Target, a bacterial KaiB domain-containing protein: MFQLRLYVAGQTQRSRDAMRDLSALLEATMAGRYSLVIVDVLKEPEQAREYDVFATPTLVKSNPPPVRKVVGNFRDPERVLAGLGMRP

Starting antibody Fv, numbered sequentially along each chain: VH: QVQLVQSGAEVKKPGSSVKVSCKASGGTFSNFAISWVRQAPGQGLEWMGGILPIDGTTNYAQKFQGRVTITADESTSTAYMELSSLRSEDTAVYYCARDLMIPISGFPLLTDALDIWGQGTTVTVSS VL: QSALTQPASVSASPGQSITISCTGTSSNIEDYDSVSWYQQHPGKAPKLLIFDVSKRASGVSHRFSGSKSGNTASLTISGLQAEDEADYYCASYDDNDEFVFGTGTKVTVL

Predicted complex (target, then binder):
Amino acid sequence: MFQLRLYVAGQTQRSRDAMRDLSALLEATMAGRYSLVIVDVLKEPEQAREYDVFATPTLVKSNPPPVRKVVGNFRDPERVLAGLGMRP
Amino acid sequence: QVQLVQSGAEVKKPGSSVKVSCKASGGTFSNFAISWVRQAPGQGLEWMGGILPIDGTTNYAQKFQGRVTITADESTSTAYMELSSLRSEDTAVYYCARDLMIPISGFPLLTDALDIWGQGTTVTVSS
Amino acid sequence: QSALTQPASVSASPGQSITISCTGTSSNIEDYDSVSWYQQHPGKAPKLLIFDVSKRASGVSHRFSGSKSGNTASLTISGLQAEDEADYYCASYDDNDEFVFGTGTKVTVL
């Protein structure tokens, strides 16, 4: 079970686009094998400090170890999976 | 089924204001985003701004910043658009429309598409 | 505020396929997957056809399909029918979180 956290800054187009692309990727590649928590750093800024998140959108894989981060956008599935340390 | 019903046609003088209402039925109003779009005679669609009724957050097109005010009243499931300092070029049909929402891991997310539209309100500005 | 560019008109005979282009920039079309398409018959409110570039809205015929390549989104209408004669608009949010419509395309069925 992969534990994932997506950090976004409110309802901006960039945040919404990241959520759409990430959801499509996760369902295509690991349906039923992940949990996703969405953190809005404008409402909960202290949660960004736990993983040193200083840009949004940022995807964090908190489990299994090691902790990995992907920053920016999630349009390219291979880039995202490689960034999380996961082989296609 | 969600429906959006708008207030009736208005005739206004230059320099005045108009306030158009948009009443939602058949759904939970706080789960919508409402946009306002206008269309001058023979012209295309022009987005004016929108509101998230759940927290009152507004977003206005730069062209209308300072002249448009969008509000929502959850108790009546009604959104409002007020346009001030009217000019003849503000003559148009004004539509309200709902932003489509799709859950992502249980989080309701706006899809940035307008899936349900009101019938339109004709506003005529003439002296 | 920049409009997305569409051809002013497209025409074809019943049964043919047409494609309507919607050209923007990296700040609205290329970098984001939020393009939507609307059909508007004379005197009527617009109707959503396509969202998220290629997803059909509920109840929309499979004859409508959407795609994107680079800075250009496309709406394809296959098996053209008389009722498809209407105005068509693309739309997208830009980097400034403004919702921008295309210039509109009149489809004529010959």
């Amino acid at each position: 079970m992969f534990q994932l956290r997506l950090y976004v800054a409110g309802q901006t187009q960039r945040s919404r686009d990241a959520m759409r692309d990430l959801s499509a990727l996760l369902e295509a590649t690991m349906a039923g094998r992940y949990s996703l928590v969405i953190v809005d750093v404008l409402k909960e800024p202290e949660q960004a400090r736990e993983y040193d998140v200083f840009a949004t959108p940022t995807l964090v894989k908190s489990n299994p170890p090691p902790v990995r981060k992907v920053v920016g956008n999630f349009r390219d599935p291979e880039r995202v999976l490689a960034g999380l340390g996961m082989r296609p | 089924q969600v429906q959006l019903v708008q207030s009736g046609a208005e005739v206004k003088k230059p320099g005045s204001s108009v306030k158009v209402s948009c009443k939602a039925s058949g759904g939970t109003f706080s789960n919508f985003a409402i946009s306002w779009v206008r269309q001058a005679p023979g012209q295309g669609l022009e987005w004016m701004g929108g509101i998230l009724p759940i927290d009152g957050t507004t977003n206005y097109a730069q062209k209308f910043q300072g002249r448009v005010t969008i509000t929502a009243d959850e108790s009546t499931s009604t959104a409002y658009m007020e346009l001030s300092s009217l000019r003849s070029e503000d003559t148009a049909v004004y539509y309200c429309a709902r932003d489509l929402m799709i859950p992502i891991s249980g989080f309701p997310l706006l899809t940035d598409a307008l899936d349900i539209w009101g019938q339109g309100t004709t506003v005529t500005v003439s002296s | 505020q920049s409009a997305l560019t569409q051809p002013a008109s497209v025409s074809a005979s019943p049964g043919q396929s047409i494609t309507i282009s919607c050209t923007g920039t990296s700040s609205n079309i290329e970098d984001y997957d939020s393009v939507s398409w609307y059909q508007q018959h004379p005197g009527k409110a617009p109707k959503l056809l396509i969202f998220d570039v290629s997803k059909r809205a509920s109840g929309v015929s499979h004859r409508f399909s959407g795609s994107k390549s680079g800075n250009t989104a496309s709406l394809t209408i296959s098996g053209l029918q008389a009722e498809d004669e209407a105005d068509y608009y693309c739309a997208s949010y830009d980097d400034n979180d403004e919702f921008v419509f295309g210039t509109g395309t009149k489809v004529t069925v010959l």

All structures here are predicted, and every binding outcome is computed from their interfaces rather than measured.

## Variant 1

With Y to L at VL position 32 and D to S at VL position 94, the binder is predicted to rank alongside the running best, the starting design. In CDR-L1, leucine keeps tyrosine's packing against target Q13 and D17 but loses R14. In CDR-L3, S94 loses a backbone hydrogen bond to target Q13. These lost contacts look dispensable, though neither substitution is kept.

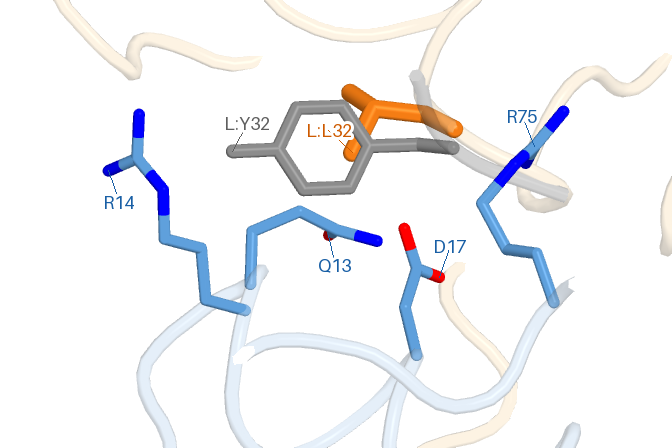
VL Y to L at position 32 near target Q13, R14, D17 and R75, with the old side chain gray, the new orange and target residues blue. Here and below, any dashes link polar atoms that lie close in one sampled model; the discussion ignores those that don't recur across predictions.

## Variant 2

T to D at VH position 111, with S to E at VL position 34, pushes predicted binding downward. Both original residues graze target R20, and VL S34 also brushes Q13 and D17. The variant has no reliable pose, so it is unclear which acid is poorly tolerated.

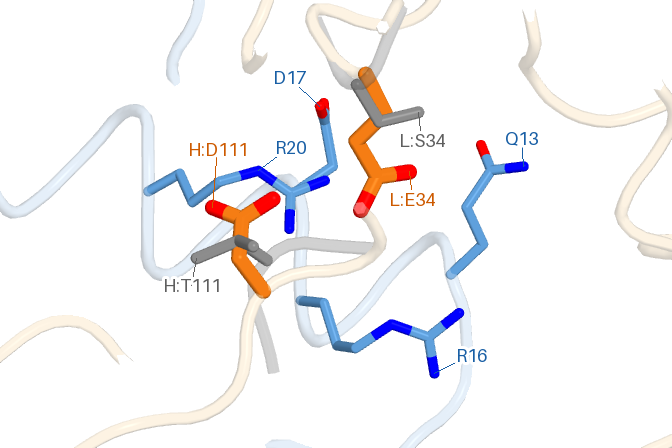
The VH 111 and VL 34 substitutions, overlaid on the earlier pose near target Q13, R16, D17 and R20.

## Variant 3

For modelled binding, L to M at VH position 52 with S to P at VH position 105 is harmful. VH L52 has no stable target contact, while S105 in CDR-H3 rests against target L36. Proline might distort that loop, but the resulting pose is too uncertain to tell.

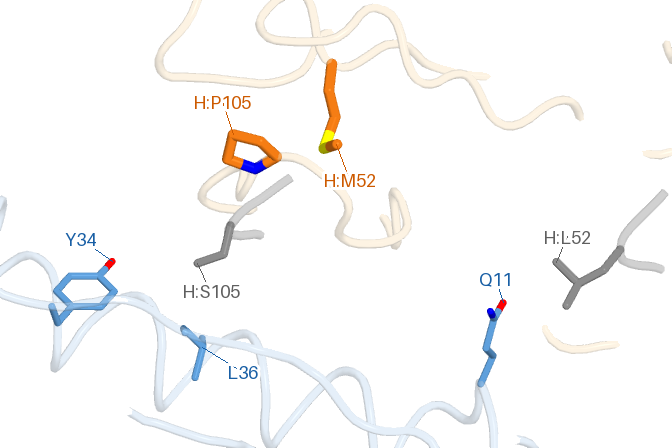
The VH 52 and 105 substitutions near target Q11, Y34 and L36.

## Variant 4

P to S at VH position 108, with D to E at VL position 31, is predicted to reduce affinity. VH P108 only skims target Q11, and VL D31 skims D17 and R75. Such light contacts do not explain the decline, and no dependable pose emerges.

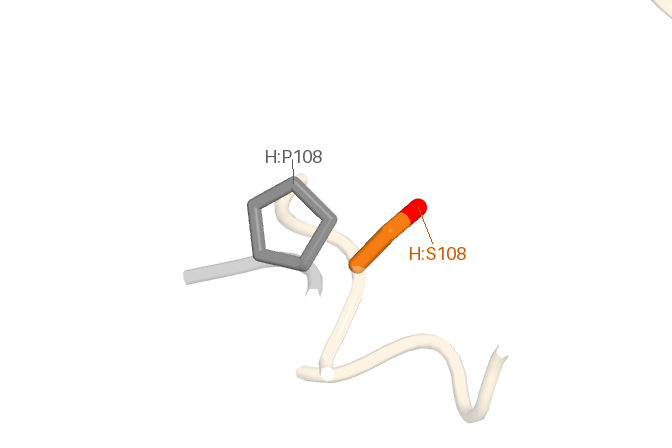
VH P to S at position 108, overlaid on the earlier pose, with no target residue close enough to draw.

## Variant 5

With D to R at VL position 97, the binder is predicted to rank below the running best. This CDR-L3 aspartate forms a salt bridge with target R16 and a hydrogen bond to the Q13 backbone. The new pose is uncertain, but a positive charge beside target R16 is plausibly unwelcome.

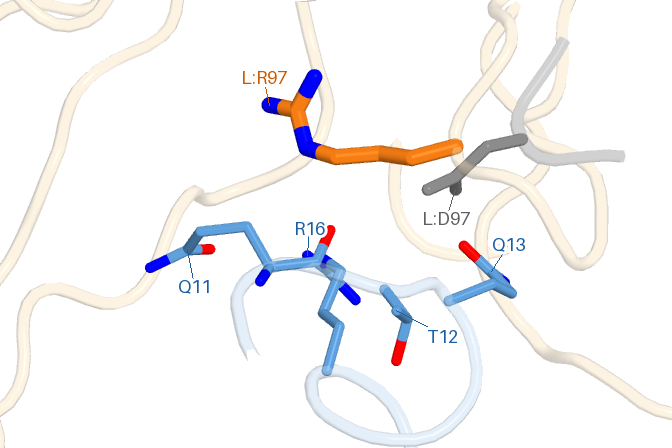
VL D to R at position 97 near target Q11, T12, Q13 and R16.

## Variant 6

L to R at VH position 109, with Y to Q at VL position 93, moves computed binding downward. VH L109 lies against target R16 and M19, and VL Y93 packs and makes a backbone hydrogen bond with Q13. No convincing pose remains. Arginine seems ill suited to a greasy contact beside another arginine, though either substitution could be responsible.

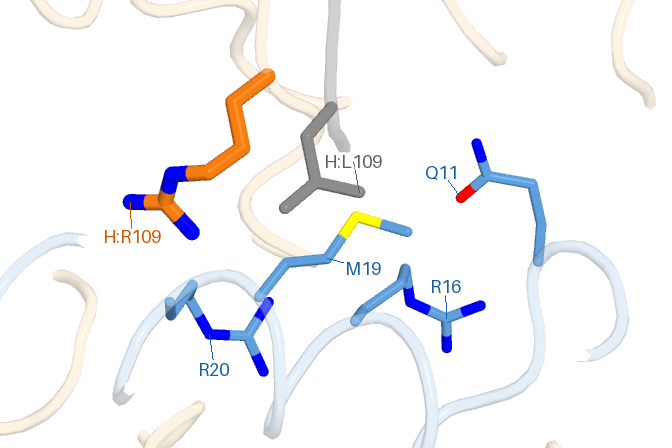
VH L to R at position 109, overlaid on the earlier pose near target Q11, R16, M19 and R20.

## Variant 7

For predicted binding, F to Y at VH position 107 with D to E at VL position 97 is beneficial. VH Y107 keeps the ring against target M19 and I38 and adds a hydrogen bond to D40, as its hydroxyl allows. The longer VL E97 retains aspartate's interactions and also packs against target Q13. VH L110 gains contact with target Q11, while VL Y32 loses R14. Either substitution may contribute, and both enter the running best.

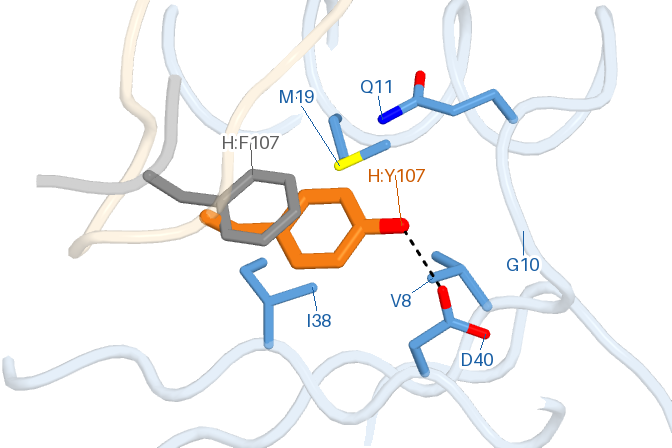
VH F to Y at position 107 near target Q11, M19, I38 and D40.

## Variant 8

Y to F at VH position 107, with Y to L at VL position 93, is predicted to lower affinity. VH F107 still covers target M19 and I38 but loses D40, and VL L93 hardly reaches Q13. This fits a useful hydroxyl at VH 107, without separating it from the lost ring at VL 93.

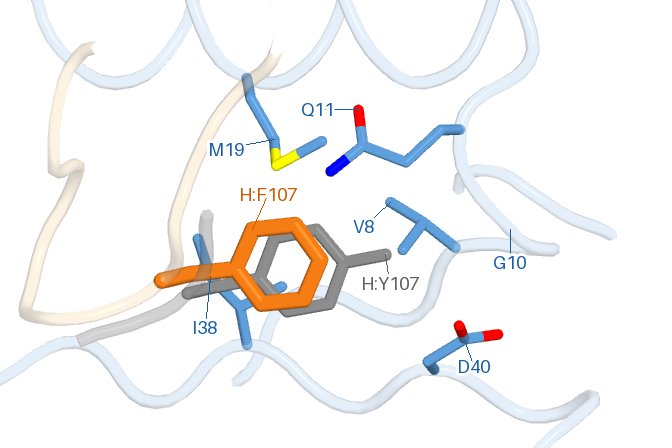
VH Y to F at position 107 near target Q11, M19, I38 and D40.

## Variant 9

With I to P at VH position 104 and D to P at VL position 52, the binder is predicted to rank far below the running best. VH I104 lightly touches target S23, L36 and I38, and D52 in CDR-L2 pairs with target R20. The pose becomes unreliable, perhaps through the lost salt bridge or proline's backbone constraints.

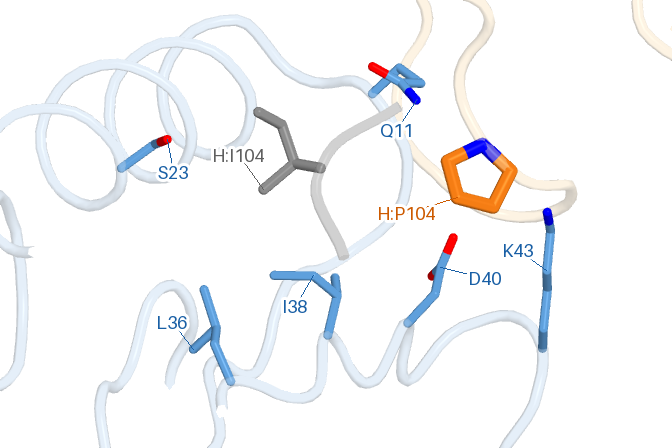
VH I to P at position 104, overlaid on the earlier pose near target S23, L36 and I38.

## Variant 10

Alone, Y to W at VH position 107 drives predicted binding sharply downward. No trustworthy pose results. Tryptophan is probably too bulky for tyrosine's place against target M19 and I38, and it lacks the hydroxyl suited to D40.

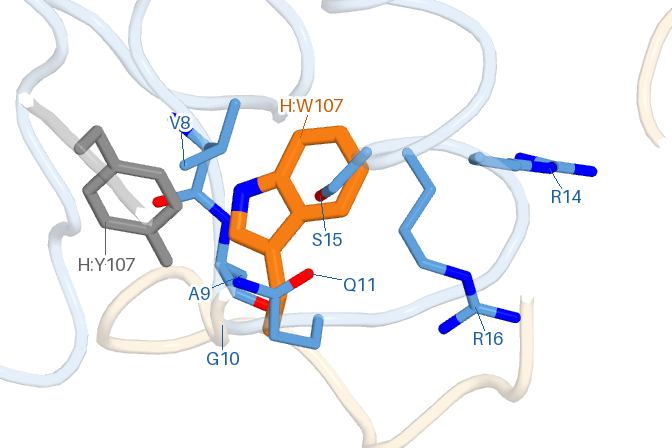
VH Y to W at position 107, overlaid on the earlier pose near target V8, G10, Q11 and R16.

## Variant 11

For computed binding, L to S at VH position 110 with Y to F at VL position 32 is very harmful. VH L110 packs and makes a backbone hydrogen bond with target Q11, and VL Y32 lies against Q13 and D17. The variant cannot be placed reliably. Since VL 32 tolerated leucine earlier, shrinking VH L110 is the likelier cause, though unproven.

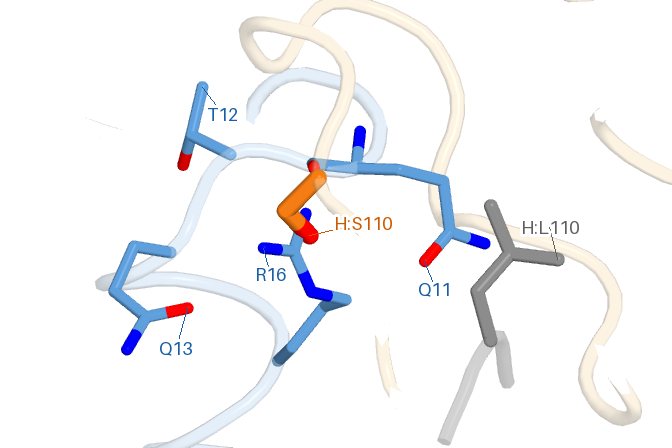
VH L to S at position 110, overlaid on the earlier pose near target Q11, T12, Q13 and R16.

## Variant 12

N to Y at VH position 31 is predicted to preserve affinity. In CDR-H1, tyrosine reaches target K43 where asparagine had no lasting contact, while VH D112 stops packing against target R16. The added contact brings no evident net gain and is not kept.

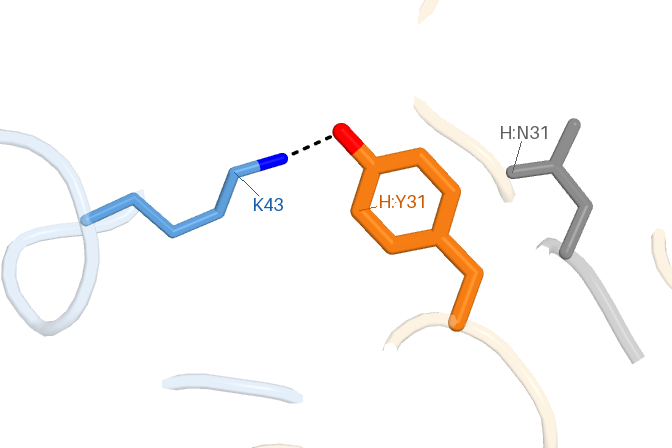
VH N to Y at position 31 beside target K43.

## Variant 13

With L to Q at VH position 52 and D to N at VH position 112, the binder is predicted to rank above the running best. In CDR-H2, Q52 gives up leucine's packing against target Q11, which VH Y107 now touches. VH N112 still lies against target R16 but loses the salt bridges to R16 and R20. These contacts do not readily explain the gain. Both substitutions carry forward.

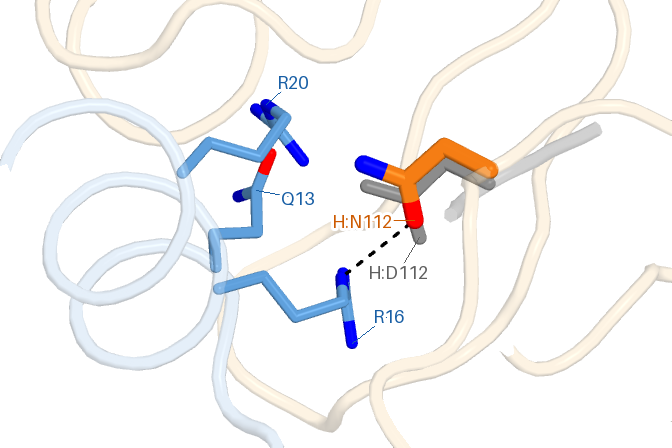
VH D to N at position 112 near target Q13, R16 and R20.

## Variant 14

P to H at VH position 108, with D to W at VL position 31, pushes modelled binding steeply downward. Both positions keep their backbone hydrogen bonds, to target Q11 and R75 respectively. VH Y107 loses packing against target D40, and VH I104 gains M19. These modest shifts leave the size of the drop unexplained.

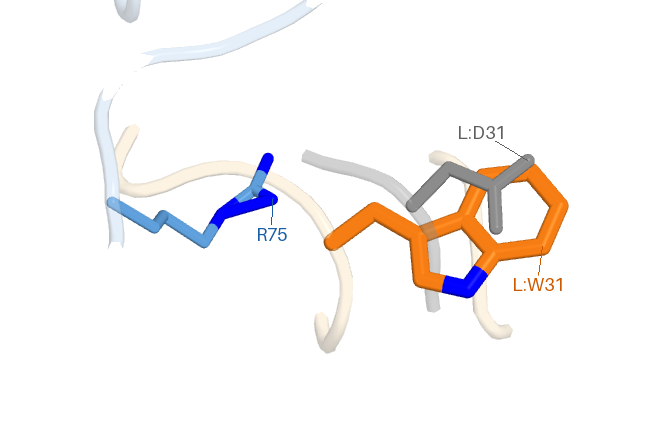
VL D to W at position 31 beside target R75.

## Variant 15

For predicted binding, Y to K at VL position 32 is beneficial. Lysine gives up tyrosine's packing against target Q13 but stays on D17 and forms a salt bridge with it. Neutral residues here cannot do that, so charge pairing is a plausible cause. Elsewhere, VH D99 pairs with target R16, VH L110 packs against R16, and the VH T111 backbone bonds to R20, while some VL contacts with Q13 and R20 fade. VL K32 joins the running best.

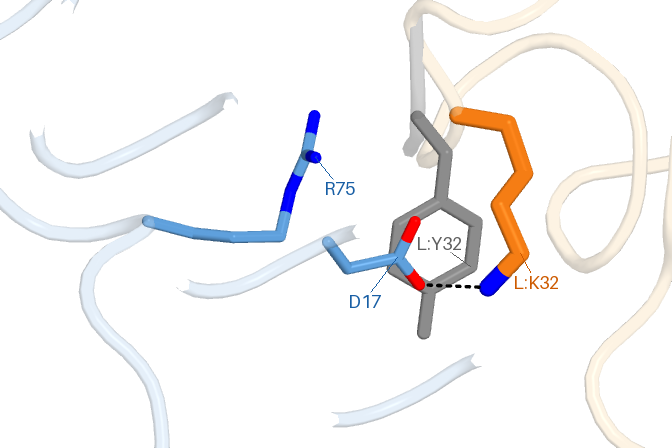
VL Y to K at position 32 near target D17 and R75, with the old binder overlaid on the new pose.

## Variant 16

N to D at VH position 112, with E to R at VL position 97, is predicted to weaken affinity. VH N112 hydrogen bonds to target Q13 and R20; aspartate keeps the Q13 bond and forms salt bridges with R16 and R20. VL R97 loses glutamate's hold on target Q13, consistent with arginine's earlier showing, although both substitutions may matter.

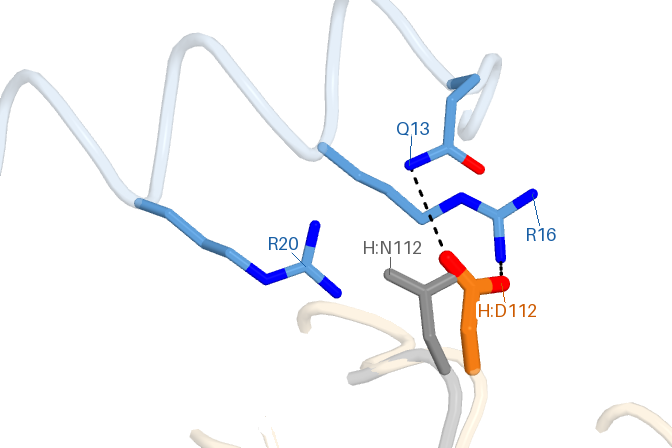
VH N to D at position 112 near target Q13, R16 and R20.

## Variant 17

With T to D at VH position 111 and S replacing D at VL position 52, the binder is predicted to rank far below the running best. Both original residues engage target R20, VH T111 through its backbone and VL D52 through a salt bridge. No credible pose survives, suggesting that an acid at VH 111 cannot stand in for the one at VL 52.

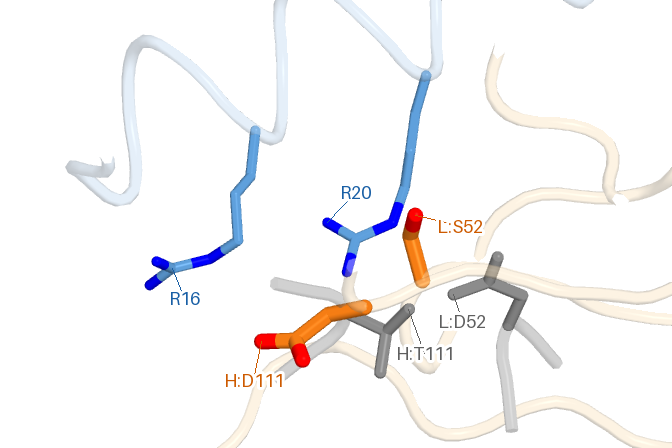
The VH 111 and VL 52 substitutions near target R16 and R20.

## Variant 18

By itself, N to D at VH position 112 sends predicted binding downward. Aspartate forms salt bridges with target R16 and R20 but loses the Q13 hydrogen bond and sits near the like-charged D17. VH D99 and L110 also lose their contacts with target R16. Asparagine is therefore favored, perhaps because another acid crowds an already acidic neighborhood.

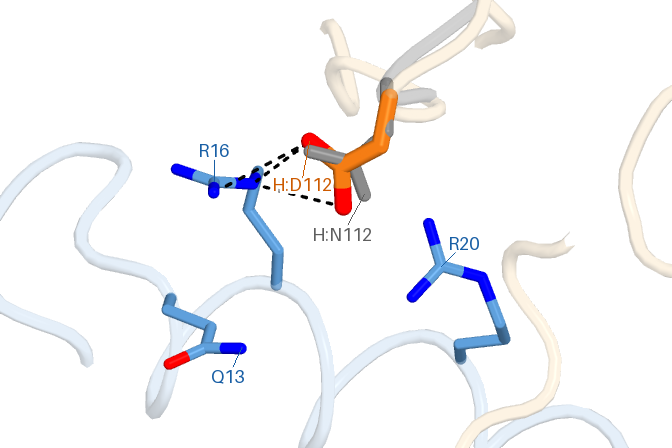
VH N to D at position 112 beside target Q13, R16 and R20.

## What the predictions favor

The best design is variant 15, carrying VH Q52, Y107 and N112 with VL K32 and E97. It is predicted to bind far better than the start, with moderate confidence in its interface.

Final sequence: VH: QVQLVQSGAEVKKPGSSVKVSCKASGGTFSNFAISWVRQAPGQGLEWMGGIQPIDGTTNYAQKFQGRVTITADESTSTAYMELSSLRSEDTAVYYCARDLMIPISGYPLLTNALDIWGQGTTVTVSS VL: QSALTQPASVSASPGQSITISCTGTSSNIEDKDSVSWYQQHPGKAPKLLIFDVSKRASGVSHRFSGSKSGNTASLTISGLQAEDEADYYCASYDDNEEFVFGTGTKVTVL

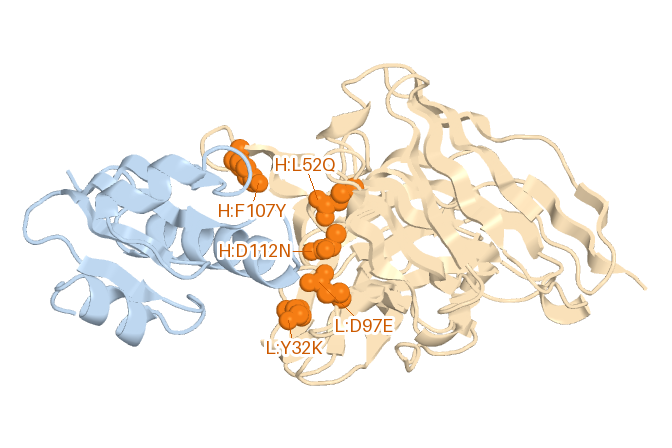
The final complex, with the target pale blue, the binder pale orange and side chains changed from the start as orange spheres.

CDR-H3 carries much of the interface. The predictions favor tyrosine at VH 107, covering target M19 and I38 and bonding to D40, and retain leucines at VH 109 and 110 against target Q11, R16 and M19. Around the target's charged helix, they favor lysine at VL 32 for D17, acids at VH 99 and VL 52 for R16 and R20, and neutral asparagine at VH 112. Target Q13 is met by tyrosine at VL 93 and glutamate at VL 97. Support for several of these choices comes only from paired substitutions or modelled contacts.

The clearest things to avoid are tryptophan at VH 107, arginine at VL 97 and aspartate at VH 112. New prolines and aspartate at VH 111 also fare poorly, though only tested in pairs. Against this target, the placement of a charge appears to matter more than simply adding salt bridges.